The starting design was an antibody Fv, and the model could not place it with any confidence on its target, a bacterial 2-phospho-L-lactate guanylyltransferase (possibly just one domain of it). All structures and binding changes here were computed, and none was confirmed by experiment.

Target: MQATSFTYDPGTRSGSVLLDDGTPVDFDAPAFDAGGLRLLRPGQRVRIETEGEGASLRITLVTLQTL

Starting Fv: VH: EVQLVESGGNLVQPGGSLRLSCEVSGFTVSDEQMSWVRQAPGQGLEWLSIIFINGLIFYAESVKDRFTISRPDSKNTLYLQMNSLRAEDTGTYFCARASYDGQFYNDVWGQGTTVTVSS VL: DIQMTQSPSSLSASVGDRVTITCQASQDISNRLNWYQQKPGKAPKLLIYGASTLQTGVSSKFSGSGSGTHFTLTISSLQPEDIATYYCQQMNGMPASFGGGTKVEIK

Folding the sequences together gives this model.
């Protein structure tokens, strides 16, 4: 699924994305590392993999949207 | 020196349209996130819209589908196109830079321009 | 959407008093909370971002604390130049939102 990067802390390698409706979803270091990125800047279009739905939605991977 | 200057506020009838301008100096408007915020007379601040560096845009529900934020490449100016204006849109409109340092915050503000929607 | 509830809506205090303003979020916003000062007829001015980080050029009389859903702004010694309305703002999700404001006056 697609989202937009919102925040990223390089010290913890964690942050958040915005879903298309503006809902924030946090991601942790394992999810960031799984995507193979060195950093995220705010406003980048990203691909996320998730588990669960609604309030239990959890990001398992964040990476840049590729061609 | 960094400066934001709004203009285009006016008296307009309900259902009318108005375009606000925010002239940016001291930085390139497309290098930062930019926001519009309004304040009705005697009331608090209301966040309206943001445009991110990559061009992604969000609106407050109260103005979604009526207002359009934009920043054409050639003018170093942020715009707010306001259509289908209502009495509750009356207020002072501020543009603001949304800077990022691990988190977002509005560090630079314009002086505001006043919009009055009245029949 | 995230609602911000600010209290009190107004307060009156003496010169030299320590003043505390609170802000409550309708959901966990981590530390993604900013504080602004607005004097009558002027634009807002950023005081604190990220709950506790003082903006460059802002007096250290202002301090912020909190995380999650409860946040405070403290003015260590109130002076006449601090007469203003103070707003909290979340930028944890979109749309962003402001608290209702706290008008601070001197007795």
């Amino acid at each position: 699924m697609q989202a937009t990067s919102f925040t990223y802390d390089p010290g913890t390698r964690s942050g958040s994305v915005l879903l298309d409706d503006g809902t924030p979803v946090d991601f942790d270091a394992p999810a960031f590392d799984a995507g193979g990125l060195r950093l995220l800047r705010p406003g980048q279009r990203v691909r996320i993999e998730t588990e669960g739905e609604g309030a239990s939605l959890r990001i398992t991977l964040v990476t840049l949207q590729t061609l | 020196e960094v400066q934001l200057v709004e203009s285009g506020g006016n008296l307009v009838q309900p259902g009318g349209s108005l375009r606000l301008s925010c002239e940016v100096s001291g930085f390139t408007v497309s290098d930062e996130q930019m926001s519009w915020v309004r304040q009705a007379p005697g009331q608090g601040l209301e966040w309206l819209s943001i445009i991110f560096i990559n061009g992604l845009i969000f609106y407050a529900e109260s103005v979604k589908d009526r207002f359009t934020i934009s920043r054409p490449d050639s003018k170093n100016t942020l715009y707010l196109q306001m259509n289908s204006l209502r009495a509750e849109d009356t207020g002072t409109y501020f543009c603001a830079r949304a800077s990022y340092d691990g988190q977002f915050y509005n560090d630079v503000w314009g002086q505001g321009t006043t919009v009055t929607v009245s029949s | 959407d995230i609602q911000m509830t600010q209290s009190p809506s107004s307060l009156s205090a003496s010169v030299g008093d320590r003043v505390t303003i609170t802000c409550q979020a309708s959901q966990d916003i981590s530390n993604r909370l900013n504080w602004y000062q607005q004097k009558p007829g002027k634009a807002p001015k950023l005081l604190i971002y990220g709950a506790s980080t003082l903006q460059t050029g802002v007096s250290s009389k202002f301090s912020g604390s909190g995380s999650g859903t409860h946040f405070t702004l403290t003015i260590s010694s109130l002076q006449p130049e601090d007469i203003a309305t103070y707003y909290c703002q979340q930028m944890n999700g979109m749309p962003a939102s402001f608290g209702g404001g706290t008008k601070v006056e001197i007795k």

Numbering runs sequentially along each chain. Binder residues are marked VH or VL, and unmarked residues belong to the target.

With VL R32->E introduced in CDR-L1, predicted affinity fell. The mutation swapped a positive charge for a negative one, but neither design had a reliable pose, so no contact could account for the drop.

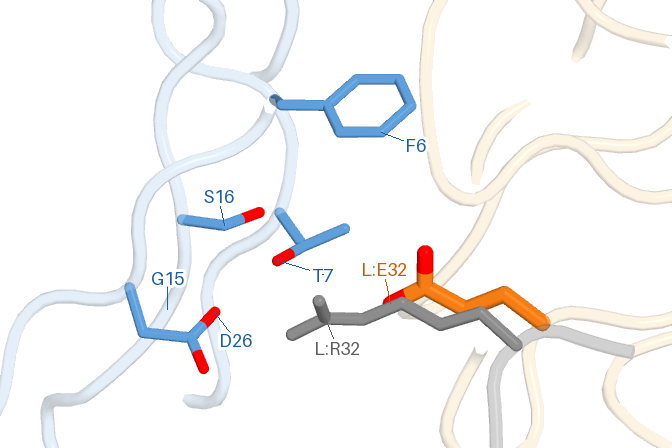
VL R32->E near target F6, T7, G15, S16 and D26, with the old side chain gray, the new one orange and the target's residues blue. Dashes in these pictures mark polar contacts in a single prediction; the text counts only contacts that most of the models share.

In silico, VL R32->H should not alter affinity. Histidine is shorter than arginine and mostly neutral, and the Fv still found no settled position. The starting design remained the best so far.

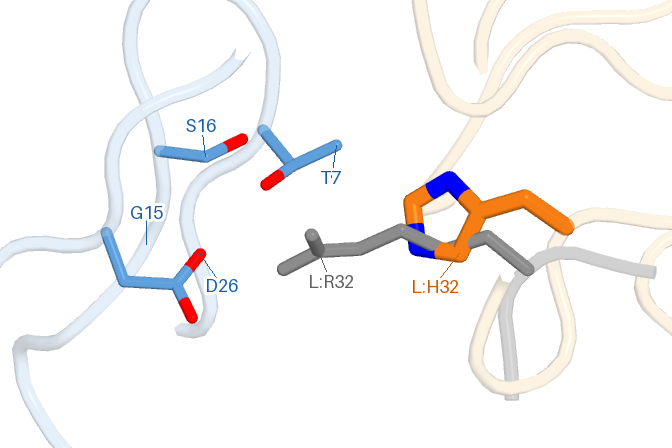
VL R32->H near target T7, G15, S16 and D26.

Carrying VH F58->L in CDR-H2, the Fv was predicted to be a stronger binder than the starting design. It now docked in a defined way, with the leucine against G22 on a target strand. Glycine leaves the backbone exposed, and a flexible side chain may settle there more easily than a rigid ring, although there was no earlier pose to compare. This became the best design so far.

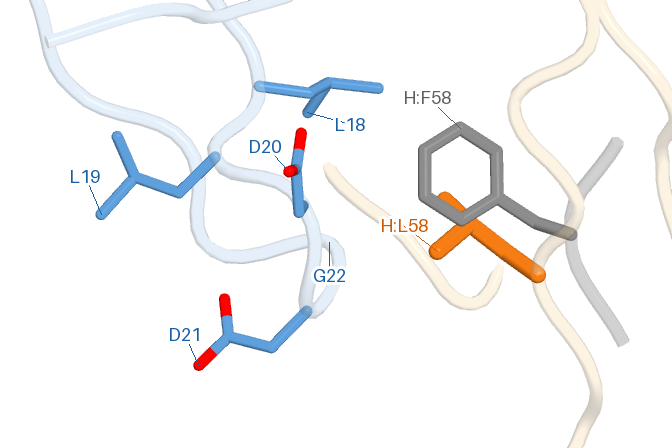
VH F58->L beside target L18, L19, D20, D21 and G22.

With VH F52->N introduced, also in CDR-H2, computed affinity fell sharply. The phenylalanine had rested on T4, F6 and L18, a largely nonpolar patch on the target's strands. A small polar amide probably could not cover that surface, and the defined pose disappeared.

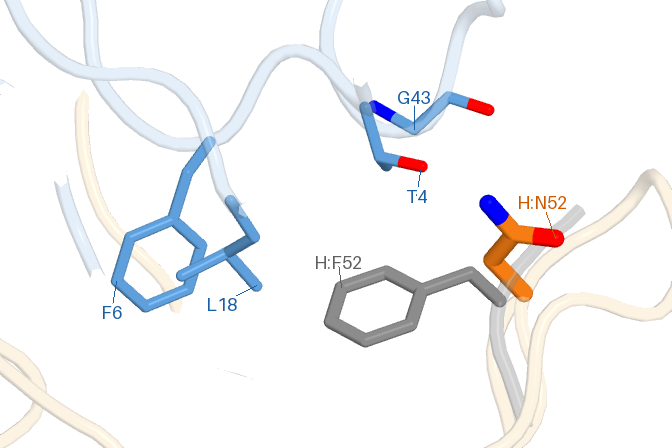
VH F52->N, laid onto the earlier design's pose, with target T4, F6, L18 and G43.

In silico, VH N54->S should raise affinity. This CDR-H2 asparagine had hydrogen bonded to T4, made a backbone-to-backbone hydrogen bond with G43, and packed against G43 and Q44. Serine kept both bonds while its packing shifted to T4 and R45, and VH L56 gained contact with L18. The smaller side chain may have let the loop sit closer. The mutation was carried forward.

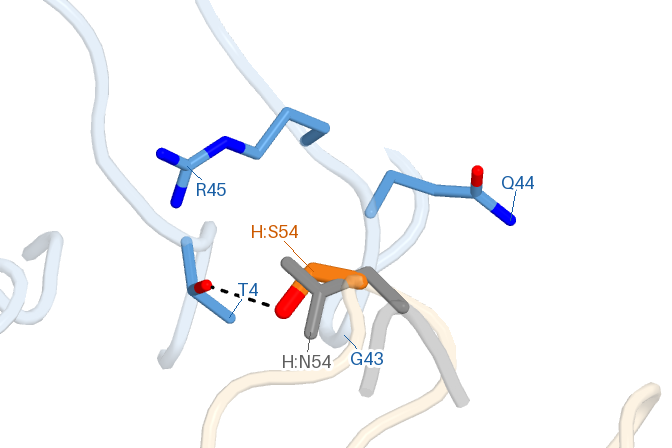
VH N54->S among target T4, G43, Q44 and R45.

Carrying VH F52->Y, the Fv was expected to bind more weakly than the best design so far. The ring still lay on T4 and L18 but lost F6. The added hydroxyl was likely awkward on this nonpolar patch, where it gained no hydrogen bond.

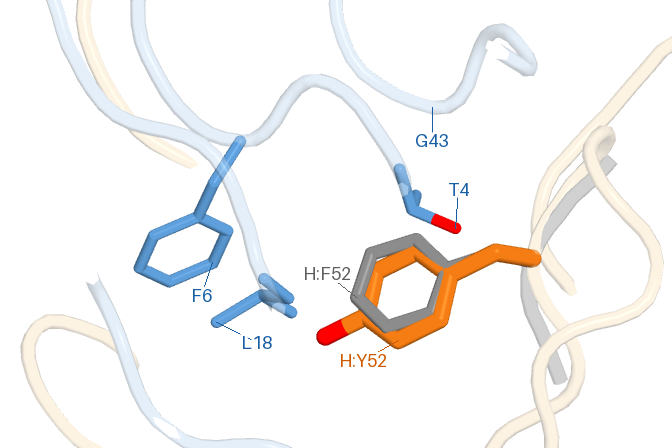
VH F52->Y with target T4, F6, L18 and G43.

With VH F52->S introduced, modelled affinity dropped steeply. Serine offered almost nothing to replace the ring's packing on T4, F6 and L18, and the model again could not place the Fv. Together, the three substitutions suggested that this position needed both bulk and nonpolar character.

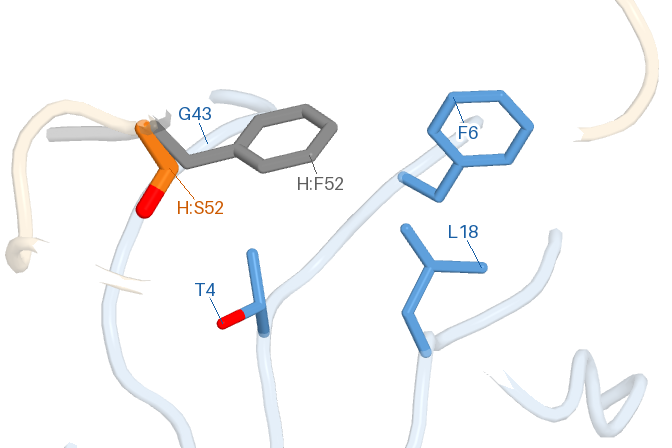
VH F52->S, laid onto the earlier design's pose, with target T4, F6, L18 and G43.

In silico, VH F104->W in CDR-H3 should raise affinity substantially. Phenylalanine had packed on F6 and the loop residue P42. Tryptophan kept both contacts and added a hydrogen bond to the F6 backbone, plausibly because an indole combines a broad face with an NH donor. Nearby, VH Y100 picked up contact with T7 while VL R32 lost it. This variant became the best design so far.

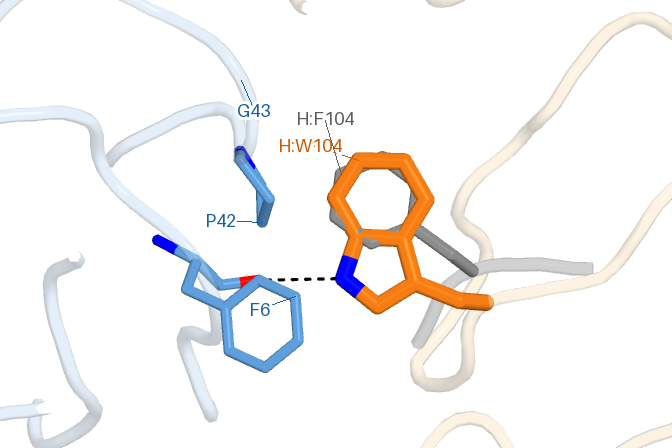
VH F104->W against target F6, P42 and G43.

Carrying VH I57->T, the Fv was predicted to bind about as well as the best design so far. Neither residue at this CDR-H2 position made lasting contact with the target, which probably explains why the added polarity mattered little. Isoleucine stayed.

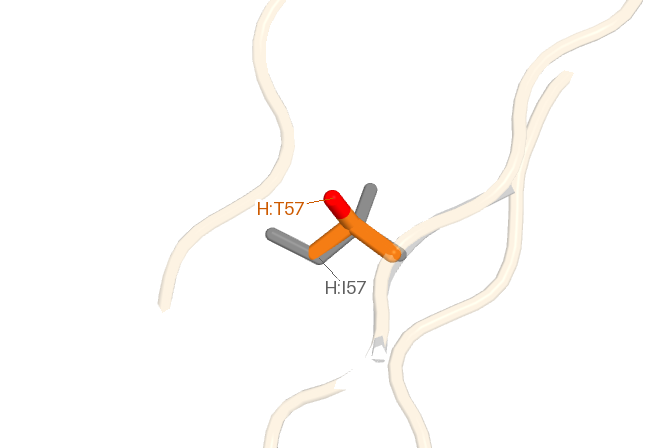
VH I57->T, with no target residue close enough to draw.

With VH L56->F introduced in CDR-H2, computed affinity held steady. Leucine had packed on T4, L18 and D20, whereas phenylalanine lay on D20 and R45. VH F52 lost F6, and VH S54 lost its hydrogen bond and packing with T4. In exchange, VH F52 and VH I53 packed on G43, and VH S54 gained a hydrogen bond to that residue's backbone. The gains and losses apparently cancelled, and leucine was retained.

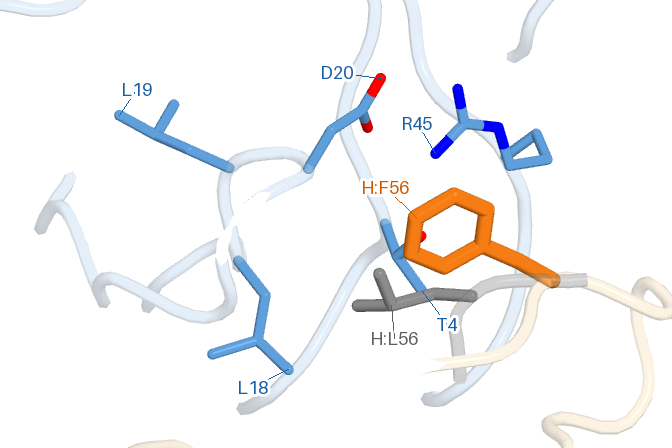
VH L56->F with target T4, L18, L19, D20 and R45.

In silico, VL M94->L in CDR-L3 should leave affinity about where it was. Both side chains packed on F6, suggesting that either medium-sized hydrophobic residue could serve against that ring. The mutation was not kept.

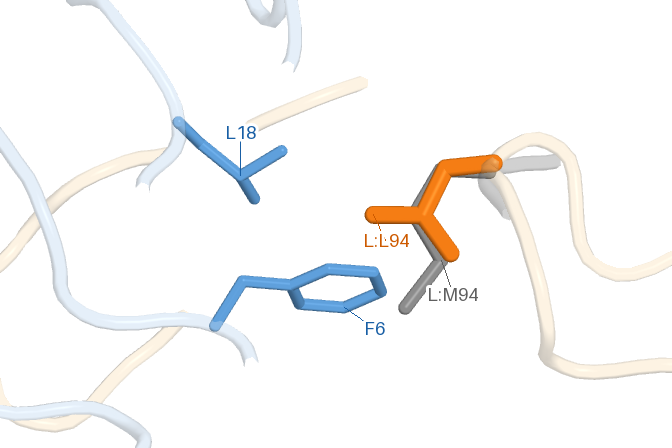
VL M94->L beside target F6 and L18.

Carrying VH Q33->A in CDR-H1, the Fv was expected to be no different a binder from the best design so far. Glutamine had only grazed P42 and G43. Alanine gave up those contacts, while VH F52 and VH W104 moved against G43. There seemed little to lose or gain here, and glutamine remained.

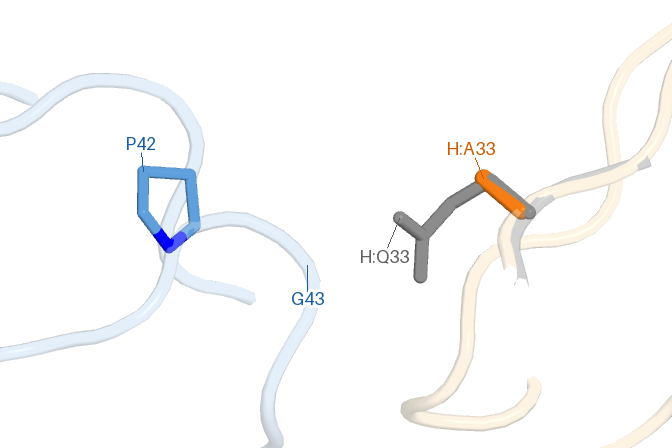
VH Q33->A near target P42 and G43.

With VL M91->L introduced in CDR-L3, predicted affinity was essentially unchanged. Methionine and leucine each just brushed F6, probably too lightly for their shapes to matter. This mutation was also left out.

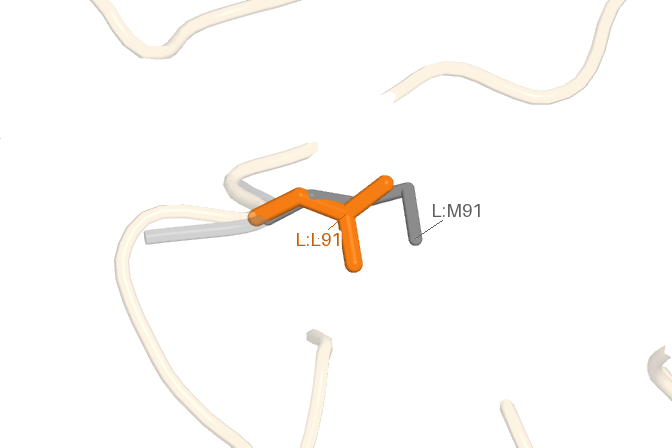
VL M91->L, with no target residue close enough to draw.

In silico, VH W104->Y should lower affinity. Like tryptophan, tyrosine packed on F6 and P42 and hydrogen bonded to the F6 backbone, so the contacts alone did not explain the loss. Since phenylalanine had also fared worse here, the larger indole may simply have filled the site better. Tryptophan stayed.

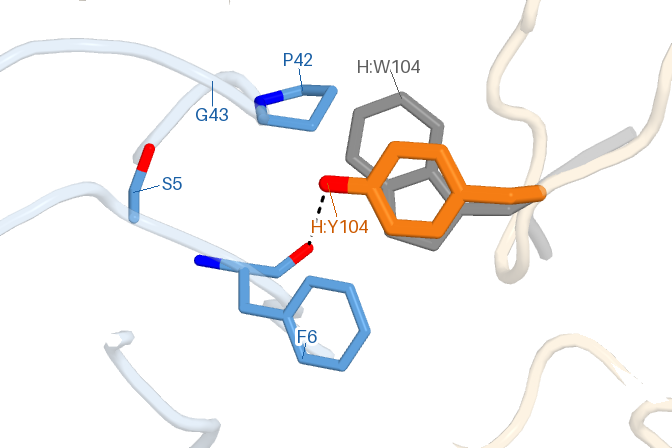
VH W104->Y with target S5, F6, P42 and G43.

Carrying VH L58->R, the Fv was predicted to bind much like the best design so far. Arginine kept the packing on G22 and added a hydrogen bond to the backbone of D21 in the adjoining loop. The cost of desolvating and ordering a long charged side chain may have offset that bond. Leucine was kept.

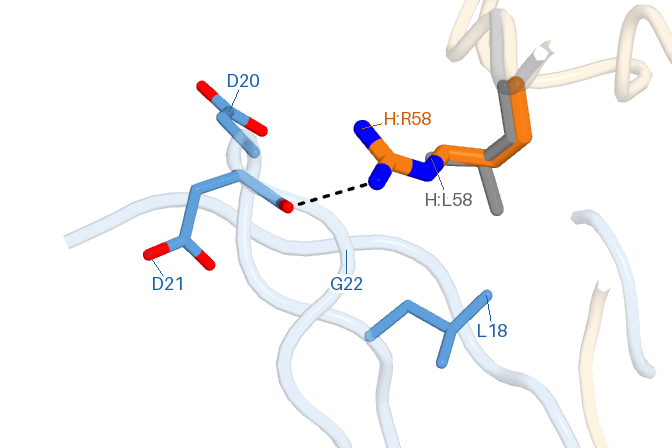
VH L58->R beside target L18, D20, D21 and G22.

The best design overall carried VH F58->L + VH N54->S + VH F104->W. It had a confidently modelled interface and was predicted to bind far better than the starting design.

Final Fv: VH: EVQLVESGGNLVQPGGSLRLSCEVSGFTVSDEQMSWVRQAPGQGLEWLSIIFISGLILYAESVKDRFTISRPDSKNTLYLQMNSLRAEDTGTYFCARASYDGQWYNDVWGQGTTVTVSS VL: DIQMTQSPSSLSASVGDRVTITCQASQDISNRLNWYQQKPGKAPKLLIYGASTLQTGVSSKFSGSGSGTHFTLTISSLQPEDIATYYCQQMNGMPASFGGGTKVEIK

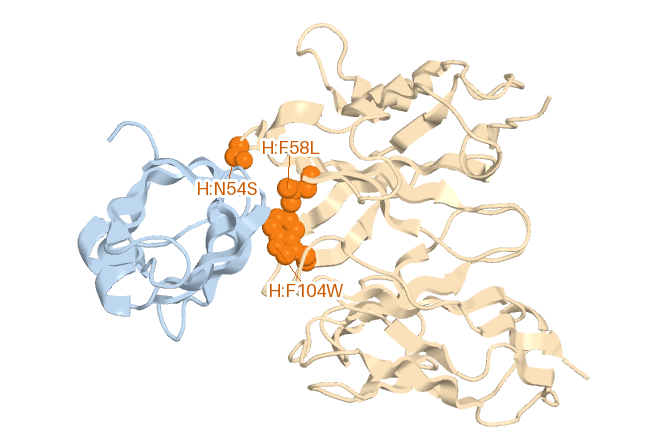
The whole final complex, with the target pale blue, the binder pale orange and the side chains that differ from the start as orange spheres.

For this target, the predictions favored two aromatic anchors: phenylalanine at VH 52 on the T4, F6 and L18 patch, and tryptophan at VH 104, packing on F6 and P42 and bonding to the F6 backbone. They also favored a small polar serine at VH 54, hydrogen bonded to T4 and the G43 backbone, and a flexible leucine or arginine at VH 58 over G22. VH Y100, which was never varied, packed on T7 and P42 and bonded to the Y8 backbone. Hydrophobic side chains completed the interface, with leucine or phenylalanine acceptable at VH 56 and methionine or leucine at VL 94.

The substitutions tried at VH 33, VH 57 and VL 91 made little predicted difference. The predictions argued most strongly against small polar residues at VH 52. They also disfavored tyrosine there, a smaller ring at VH 104, phenylalanine at VH 58 and, on the evidence of an unplaced design, glutamate at VL 32.